Nanobody mutations at a mixed polar and nonpolar site on a bacterial toxin

The site on this bacterial toxin posed a problem of mixed chemistry. Nonpolar side chains lay close to charged ones, so a binder had to cover hydrophobic surface while supplying partners for the polar groups it buried. All structures and binding effects described here were predicted from modelled interfaces, and none was measured.

Target sequence: MSKKYFLTRKAAIDFENIIKYTLEEWGLNQVSIYQNQLKNRLNAIVTFPDLGRKHPKLTTDIYYVSEGKHYIFYRQCDDGIEILRFLHHQMDIIKHISDEL

Starting nanobody: QVQLQESGGGLVQPGGSLTLSCAASGYSISDYKVGWFRQAPGKENEGVAAIRVRDGRTTYADSVKGRFTISRDNAKDTVYLRMNSLKPEDTAIYYCASFNPDPDSEDDRDYWGQGTQVTVSS

Computed backbone of the complex, before any changes:
């Protein structure tokens, strides 16, 4: 069985908010496209989790990648990766991720 | 304008070989990590091979070890996937992507190609 990804409670809320915003601004077709893009990036990260970038002001075990207008923050676990947050590129990363450190 | 473009896909017989290219334009990939990924119909995207372009360190999925070789040509900003001993289960759309590992870089985006089809016909 392949390794998998898991969303924290905050990451799940982040994902839901992205979907709601995308629906309101761009419509159902764009929701389908962007949701699939985000899920594909999560599956890709699971295979090679060290492809992500580390943030210089976060702990050494937090990595991130980008898709569209969002960063996807994660850490590696024994059984896969834990998705910590989906944050828009314009957000203050340190302010919004500090609860996960 | 920043872009990754895959090429080299096609139809091949089982046991045959193909080489895929992933060419960067609008930026240099020499300090990036590059990965090849694939998605077969009805399956999830999976990683195939990855290379840290600066020093050439490689990683492979177990399903392709010994058959596939990832390599780089930094002068051409291009990464290659040489695929030997191809099997029908290797049939998929293959994508390349680049990842900037530098935490201090202003260019913190990941870039993905549009994909190239590989079909291994039994």
């Amino acid at each position: 069985m392949s390794k998998k990804y898991f969303l924290t409670r905050k990451a799940a809320i982040d994902f839901e908010n992205i979907i709601k915003y995308t629906l309101e601004e761009w419509g159902l077709n764009q929701v389908s496209i962007y949701q699939n893009q985000l899920k594909n990036r999560l599956n890709a990260i699971v295979t090679f989790p060290d492809l992500g970038r580390k943030h210089p002001k976060l702990t050494t075990d937090i990595y991130y990648v980008s898709e569209g207008k969002h960063y996807i923050f994660y850490r590696q676990c024994d059984d896969g990766i834990e998705i910590l947050r989906f944050l828009h590129h314009q957000m203050d990363i340190i302010k919004h991720i500090s609860d996960e450190l | 304008q920043v872009q990754l473009q895959e090429s080299g896909g096609g139809l091949v017989q089982p046991g045959g070989s193909l080489t895929l290219s992933c060419a960067a334009s609008g930026y240099s990939i020499s300090d990036y990590k590059v990965g090849w990924f694939r998605q077969a119909p009805g399956k999830e995207n999976e990683g195939v091979a990855a290379i840290r372009v600066r020093d050439g360190r490689t990683t492979y999925a177990d399903s392709v070890k010994g058959r596939f070789t990832i390599s780089r040509d930094n002068a051409k900003d291009t990464v290659y996937l040489r695929m030997n001993s191809l099997k029908p289960e290797d049939t998929a759309i293959y994508y390349c992507a680049s990842f900037n590992p530098d935490p201090d870089s202003e260019d913190d985006r990941d870039y993905w190609g549009q994909g190239t089809q590989v079909t291994v016909s039994s």

Residues are numbered sequentially along each chain, not by an antibody convention. In the starting model, binder F37, A50, T59 and F99 lay against a nonpolar patch formed by target A44, F48, L51 and V65. The binder's CDR3 loop also reached target R53, P56, S66 and Y71. Each step mutated the best design so far, termed the reference, and was compared with it.

Step 1. P103W, in CDR3, improved predicted binding relative to the starting design. The proline had touched only target P56, whereas the tryptophan packed against both H55 and P56. Its broad indole ring probably covered more of this target loop than the compact proline could. The variant became the reference.

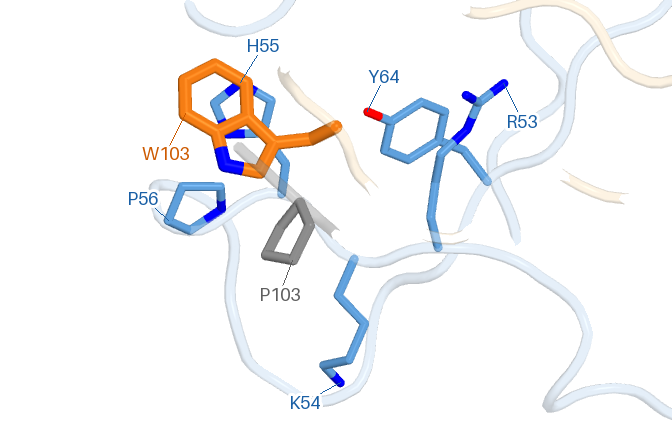
P103W near target H55 and P56, with the old side chain in gray, the new one in orange and target residues in blue. In every panel, a dashed line is a polar contact in that particular model; only those that persist from model to model count as bonds in the text.

Step 2. In the N100D variant, predicted recognition of the target was far poorer. Binder N100, in CDR3, had only grazed target R53, and with aspartate there the complex could not be modelled with confidence. An acid near an arginine might have seemed a good match, and the contacts did not explain the loss. The reference was retained.

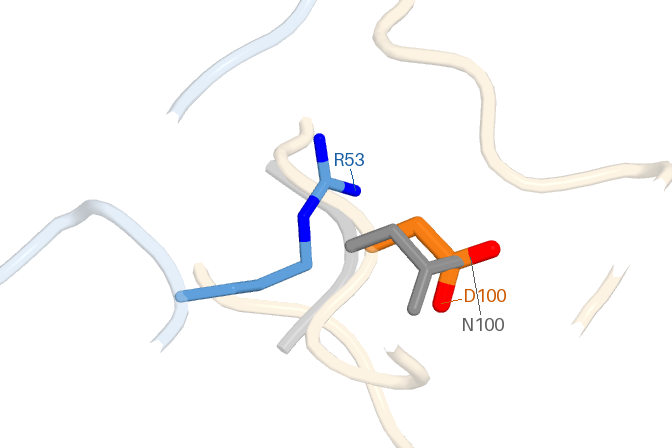
N100D beside target R53.

Step 3. K33N + R109L was a predicted gain for binding. In CDR1, K33 had hydrogen-bonded to the backbone of target D50 and G52. The shorter N33 bonded to the backbone of target L51 instead and still packed against that residue. In CDR3, R109 had brushed target S66, while L109 made no lasting contact. Elsewhere, binder A50 gained contact with target L51, and binder W112 packed against target N40 and hydrogen-bonded to E67. Shedding positive charge near target R41 and R53 may have helped, but the mutations were not tested separately. Both were carried forward.

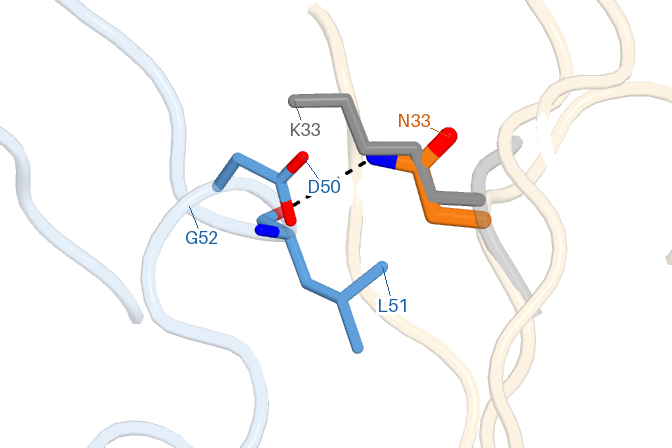
K33N beside target D50, L51 and G52.

Step 4. The predicted effect of F99H was strongly unfavorable for binding. The CDR3 phenylalanine had rested on target L51 and V65, and the histidine variant gave no reliable model of the complex. A smaller, polar ring was presumably a poor partner for these aliphatic side chains. F99 was kept.

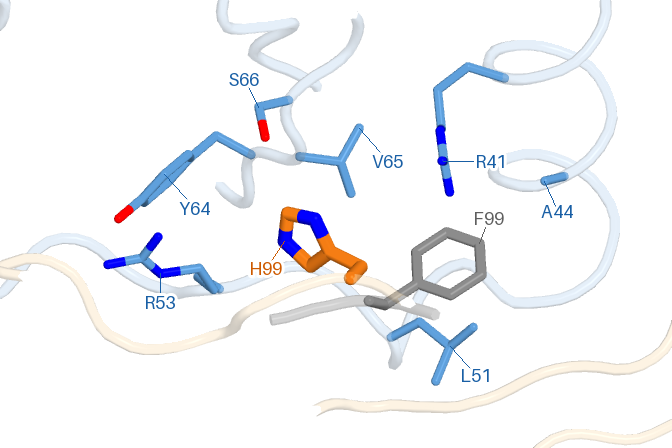
F99H with nearby target residues, including L51 and V65.

Step 5. R52K, in CDR2, left predicted binding essentially unchanged. Lysine reproduced the arginine's salt bridge to target D50, although binder D108 lost its packing against target Y71. The guanidinium group thus appeared to offer no special advantage here. The reference stayed the same.

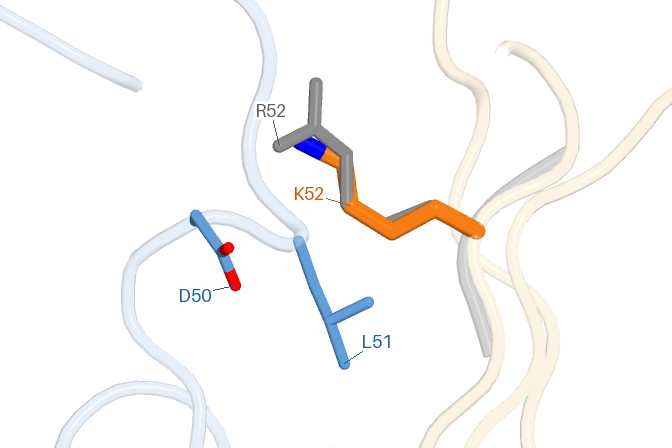
R52K beside target D50 and L51.

Step 6. In the A50I + I51L variant, modelled recognition of the target was much poorer. In CDR2, A50 had fitted against target F48 and L51, while I51 had made only marginal contact with target L51. No dependable binding geometry emerged for the variant. A branched isoleucine may have crowded the space that alanine occupied, but a contribution from I51L could not be excluded. Neither mutation was kept.

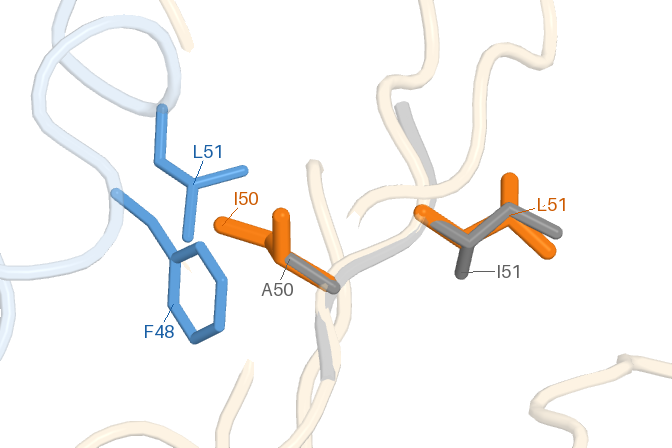
A50I + I51L near target F48 and L51, with the variant overlaid on the earlier design's pose.

Step 7. S98G, in CDR3, was a predicted loss for binding. Serine and glycine alike scarcely reached target R41, so the contacts did not account for the result. Glycine may have made the base of the loop more flexible. S98 was retained.

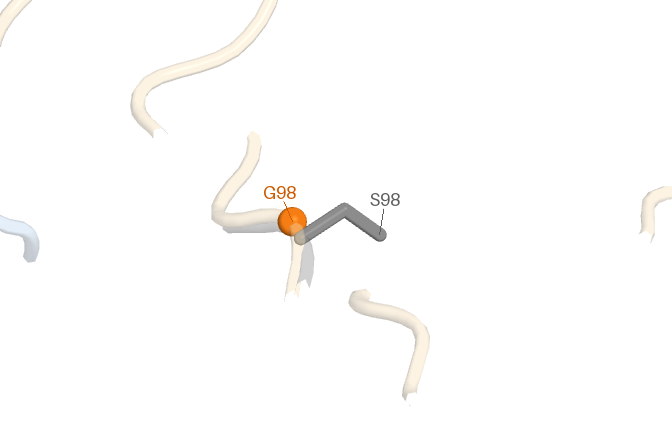
S98G, with no target residue close enough to be drawn.

Step 8. The computed effect of T59I + D110N was strongly unfavorable. T59, in CDR2, had packed against target F48. D110, in CDR3, had formed a salt bridge with target R53 and hydrogen bonds involving R41 and the backbone of S66. The variant could not be placed confidently on the target. Removal of the acidic charge was a plausible cause, although this step alone could not separate the mutations. Both were discarded.

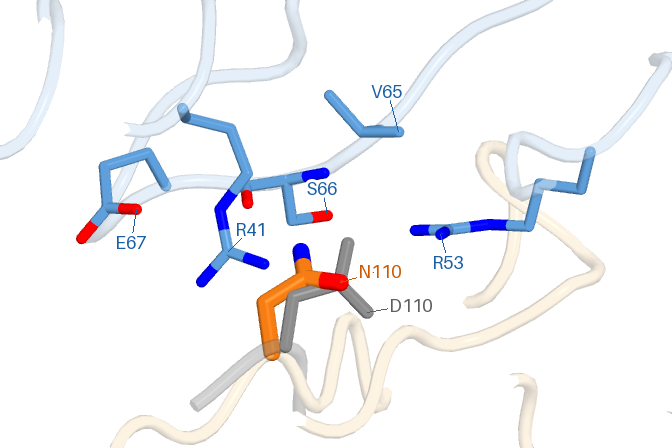
D110N near target R41, R53 and S66, with the variant overlaid on the earlier design's pose.

Step 9. A50G + Y111S weakened predicted binding. Without the alanine methyl group, binder G50 hardly reached target F48 and L51. In CDR3, S111 made a backbone hydrogen bond to target R41, which the tyrosine had only skimmed. Binder D102 gained a backbone hydrogen bond to target R53, but the salt bridge from binder D110 to that arginine disappeared. The new bonds apparently did not offset the lost packing and ion pair, though neither mutation could be singled out. The reference was unchanged.

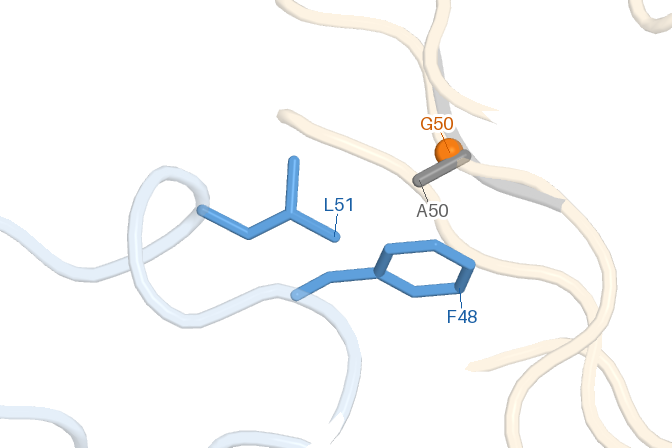
A50G beside target F48 and L51.

Step 10. In the D110N variant, predicted recognition was far poorer, and no trustworthy complex was obtained. Asparagine resembles aspartate in size and can still hydrogen-bond, but it cannot form the salt bridge to target R53, which suggested that the charge mattered. This mutation alone was enough to produce a loss like that in step 8, leaving the effect of T59I unknown. D110 was kept.

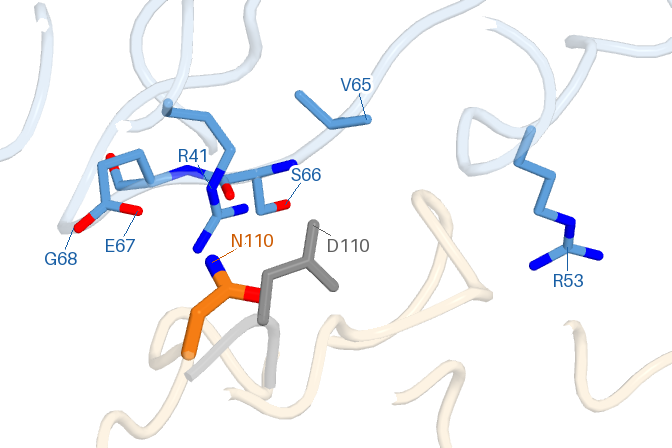
D110N with nearby target residues, including R41, R53 and S66.

Step 11. S105E, in CDR3, was a predicted gain for binding. Neither serine nor glutamate made persistent contact with the target. However, binder W103 gained a hydrogen bond to target H55, and binder D108 began to pack against and hydrogen-bond to target Y64. The benefit was probably indirect, arising from a shift in the loop or from added negative charge near basic target residues. The variant became the reference.

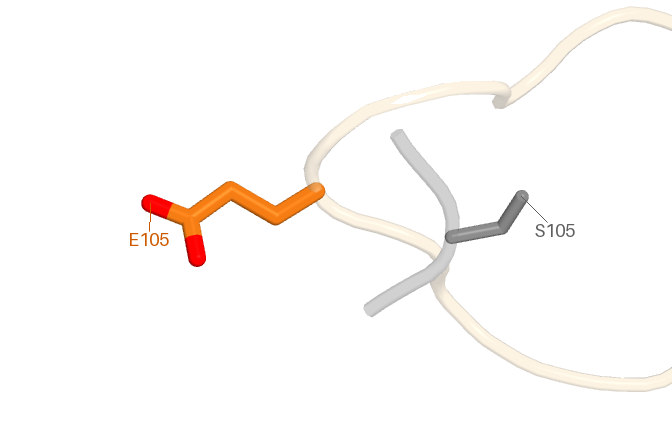
S105E, with the old binder overlaid on the new pose and no target residue close enough to be drawn.

Step 12. The predicted effect of V34F + N100D was unfavorable. In CDR1, V34 had no stable target contact, and F34 only brushed target L51. D100 kept the asparagine's packing against target R53 and added a backbone hydrogen bond to it, but formed no salt bridge. Binder D108 and D110 also gained contacts with target S66, and D108 packed against R53. These additions did not explain the decline, which agreed in direction with step 2 but could not be assigned to either mutation. Neither was adopted.

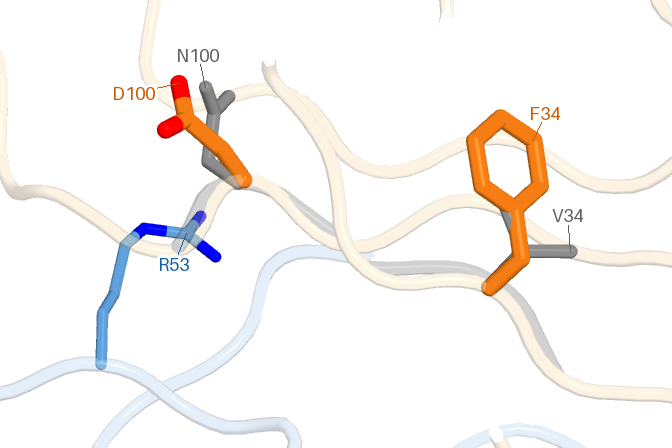
V34F + N100D, shown with target R53.

Step 13. N100D + W103P weakened predicted binding. D100 again added a backbone hydrogen bond to target R53, and binder D110 gained a hydrogen bond to target S66. The restored proline touched target P56 and Y64 but lost the tryptophan's packing and hydrogen bond with H55. Steps 1 and 2 suggested that both mutations could have contributed. The reference was retained.

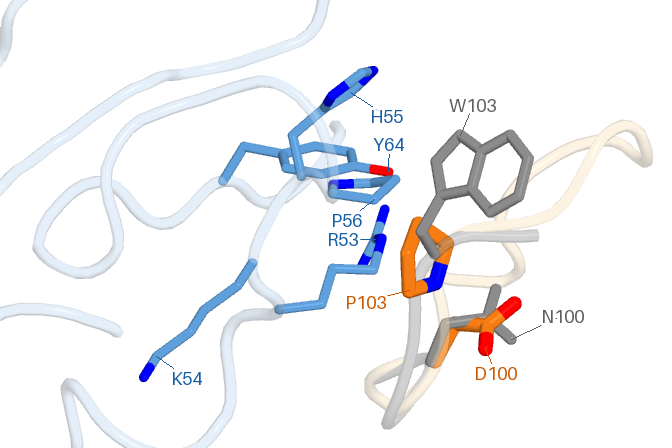
N100D + W103P near target R53, H55, P56 and Y64.

Step 14. In the W103Y + D110E variant, modelled recognition was poorer. Y103 still packed against target H55 and P56, but the hydrogen bond to H55 gave way to a backbone-to-backbone bond with target K54. E110 preserved the salt bridge to target R53 and added another to R41. Binder D108 gained a backbone hydrogen bond to target S66 but lost its packing on Y64, and binder W112 lost its contacts with target N40 and E67. The longer acid or the different ring may have displaced neighboring binder residues. Neither mutation was carried forward.

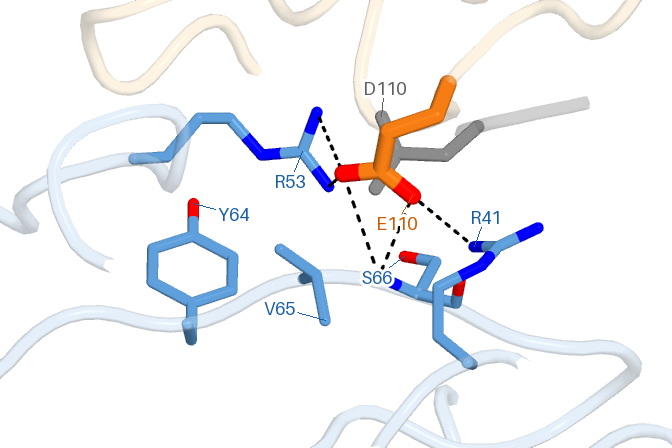
D110E near target R41, R53, V65 and S66.

Step 15. D102E + D110S, both in CDR3, was a large predicted loss for binding. D102 had been at the fringe of target R53, whereas D110 had paired with that arginine and hydrogen-bonded to S66. The variant yielded no confident complex. This matched the other variants lacking a charge at position 110, although the effect of D102E was not isolated. The reference stood.

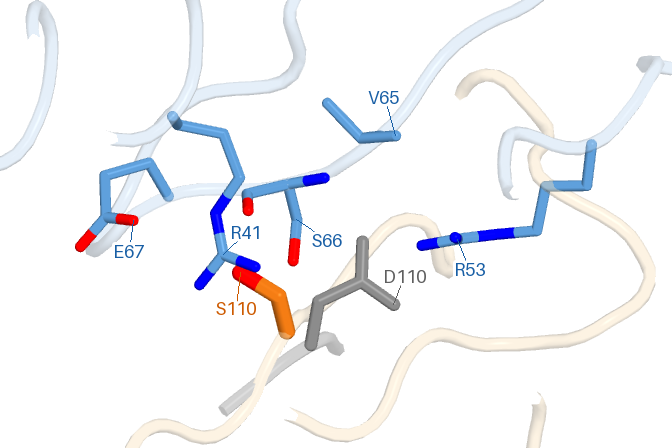
D110S near target R41, R53 and S66, with the variant overlaid on the earlier design's pose.

Step 16. The predicted effect of R52Y was roughly neutral for binding. In this reference, binder R52 made only slight contact with target D50 and L51, and the tyrosine packed against both. Binder R57 gained a salt bridge to target D50, while binder E44 lost a hydrogen bond to target N43. Together with step 5, this suggested that position 52 was tolerant. R52 was kept.

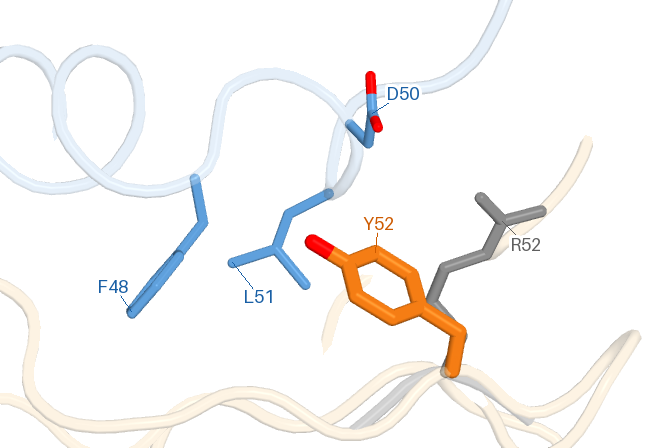
R52Y near target F48, D50 and L51.

The best design was the reference from step 11, carrying K33N + P103W + S105E + R109L. Its predicted binding was far better than that of the starting nanobody, and its interface was modelled with moderate confidence.

Final nanobody: QVQLQESGGGLVQPGGSLTLSCAASGYSISDYNVGWFRQAPGKENEGVAAIRVRDGRTTYADSVKGRFTISRDNAKDTVYLRMNSLKPEDTAIYYCASFNPDWDEEDDLDYWGQGTQVTVSS

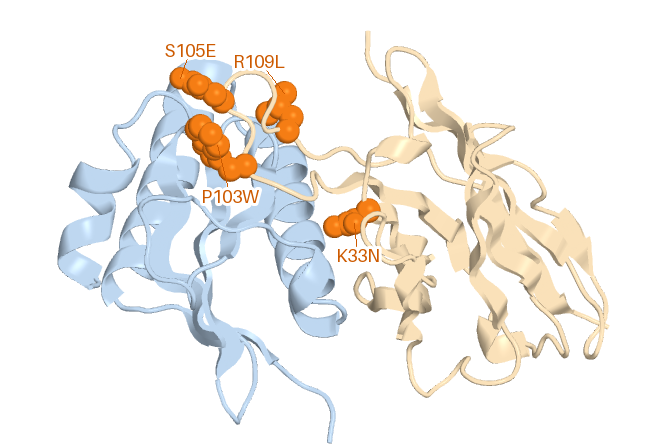
The final complex, with the target in pale blue, the binder in pale orange and the side chains that differ from the start as orange spheres.

The predictions favored a binder that matched each part of the site separately. Against target F48, L51 and V65, they favored a nonpolar ring at binder position 99 and, less certainly, the small alanine at 50. Against target H55 and P56, they favored tryptophan at 103. Beside target R53 and S66, they favored aspartate at 110, with D108 also engaging R53, Y64 and Y71. Binder F37, T59 and W112 supplied further packing, though none was varied alone. N33 with L109 was favored as a pair, as was E105 outside the direct contacts, while position 52 accepted arginine, lysine or tyrosine.

The predictions argued against removing the charge at 110 or introducing histidine at 99 or glycine at 98. They also disfavored every variant with aspartate at 100, so a nearby target arginine was not in itself a reason to add an acid. Extra hydrogen bonds and salt bridges did not ensure a predicted gain, particularly when existing packing was lost.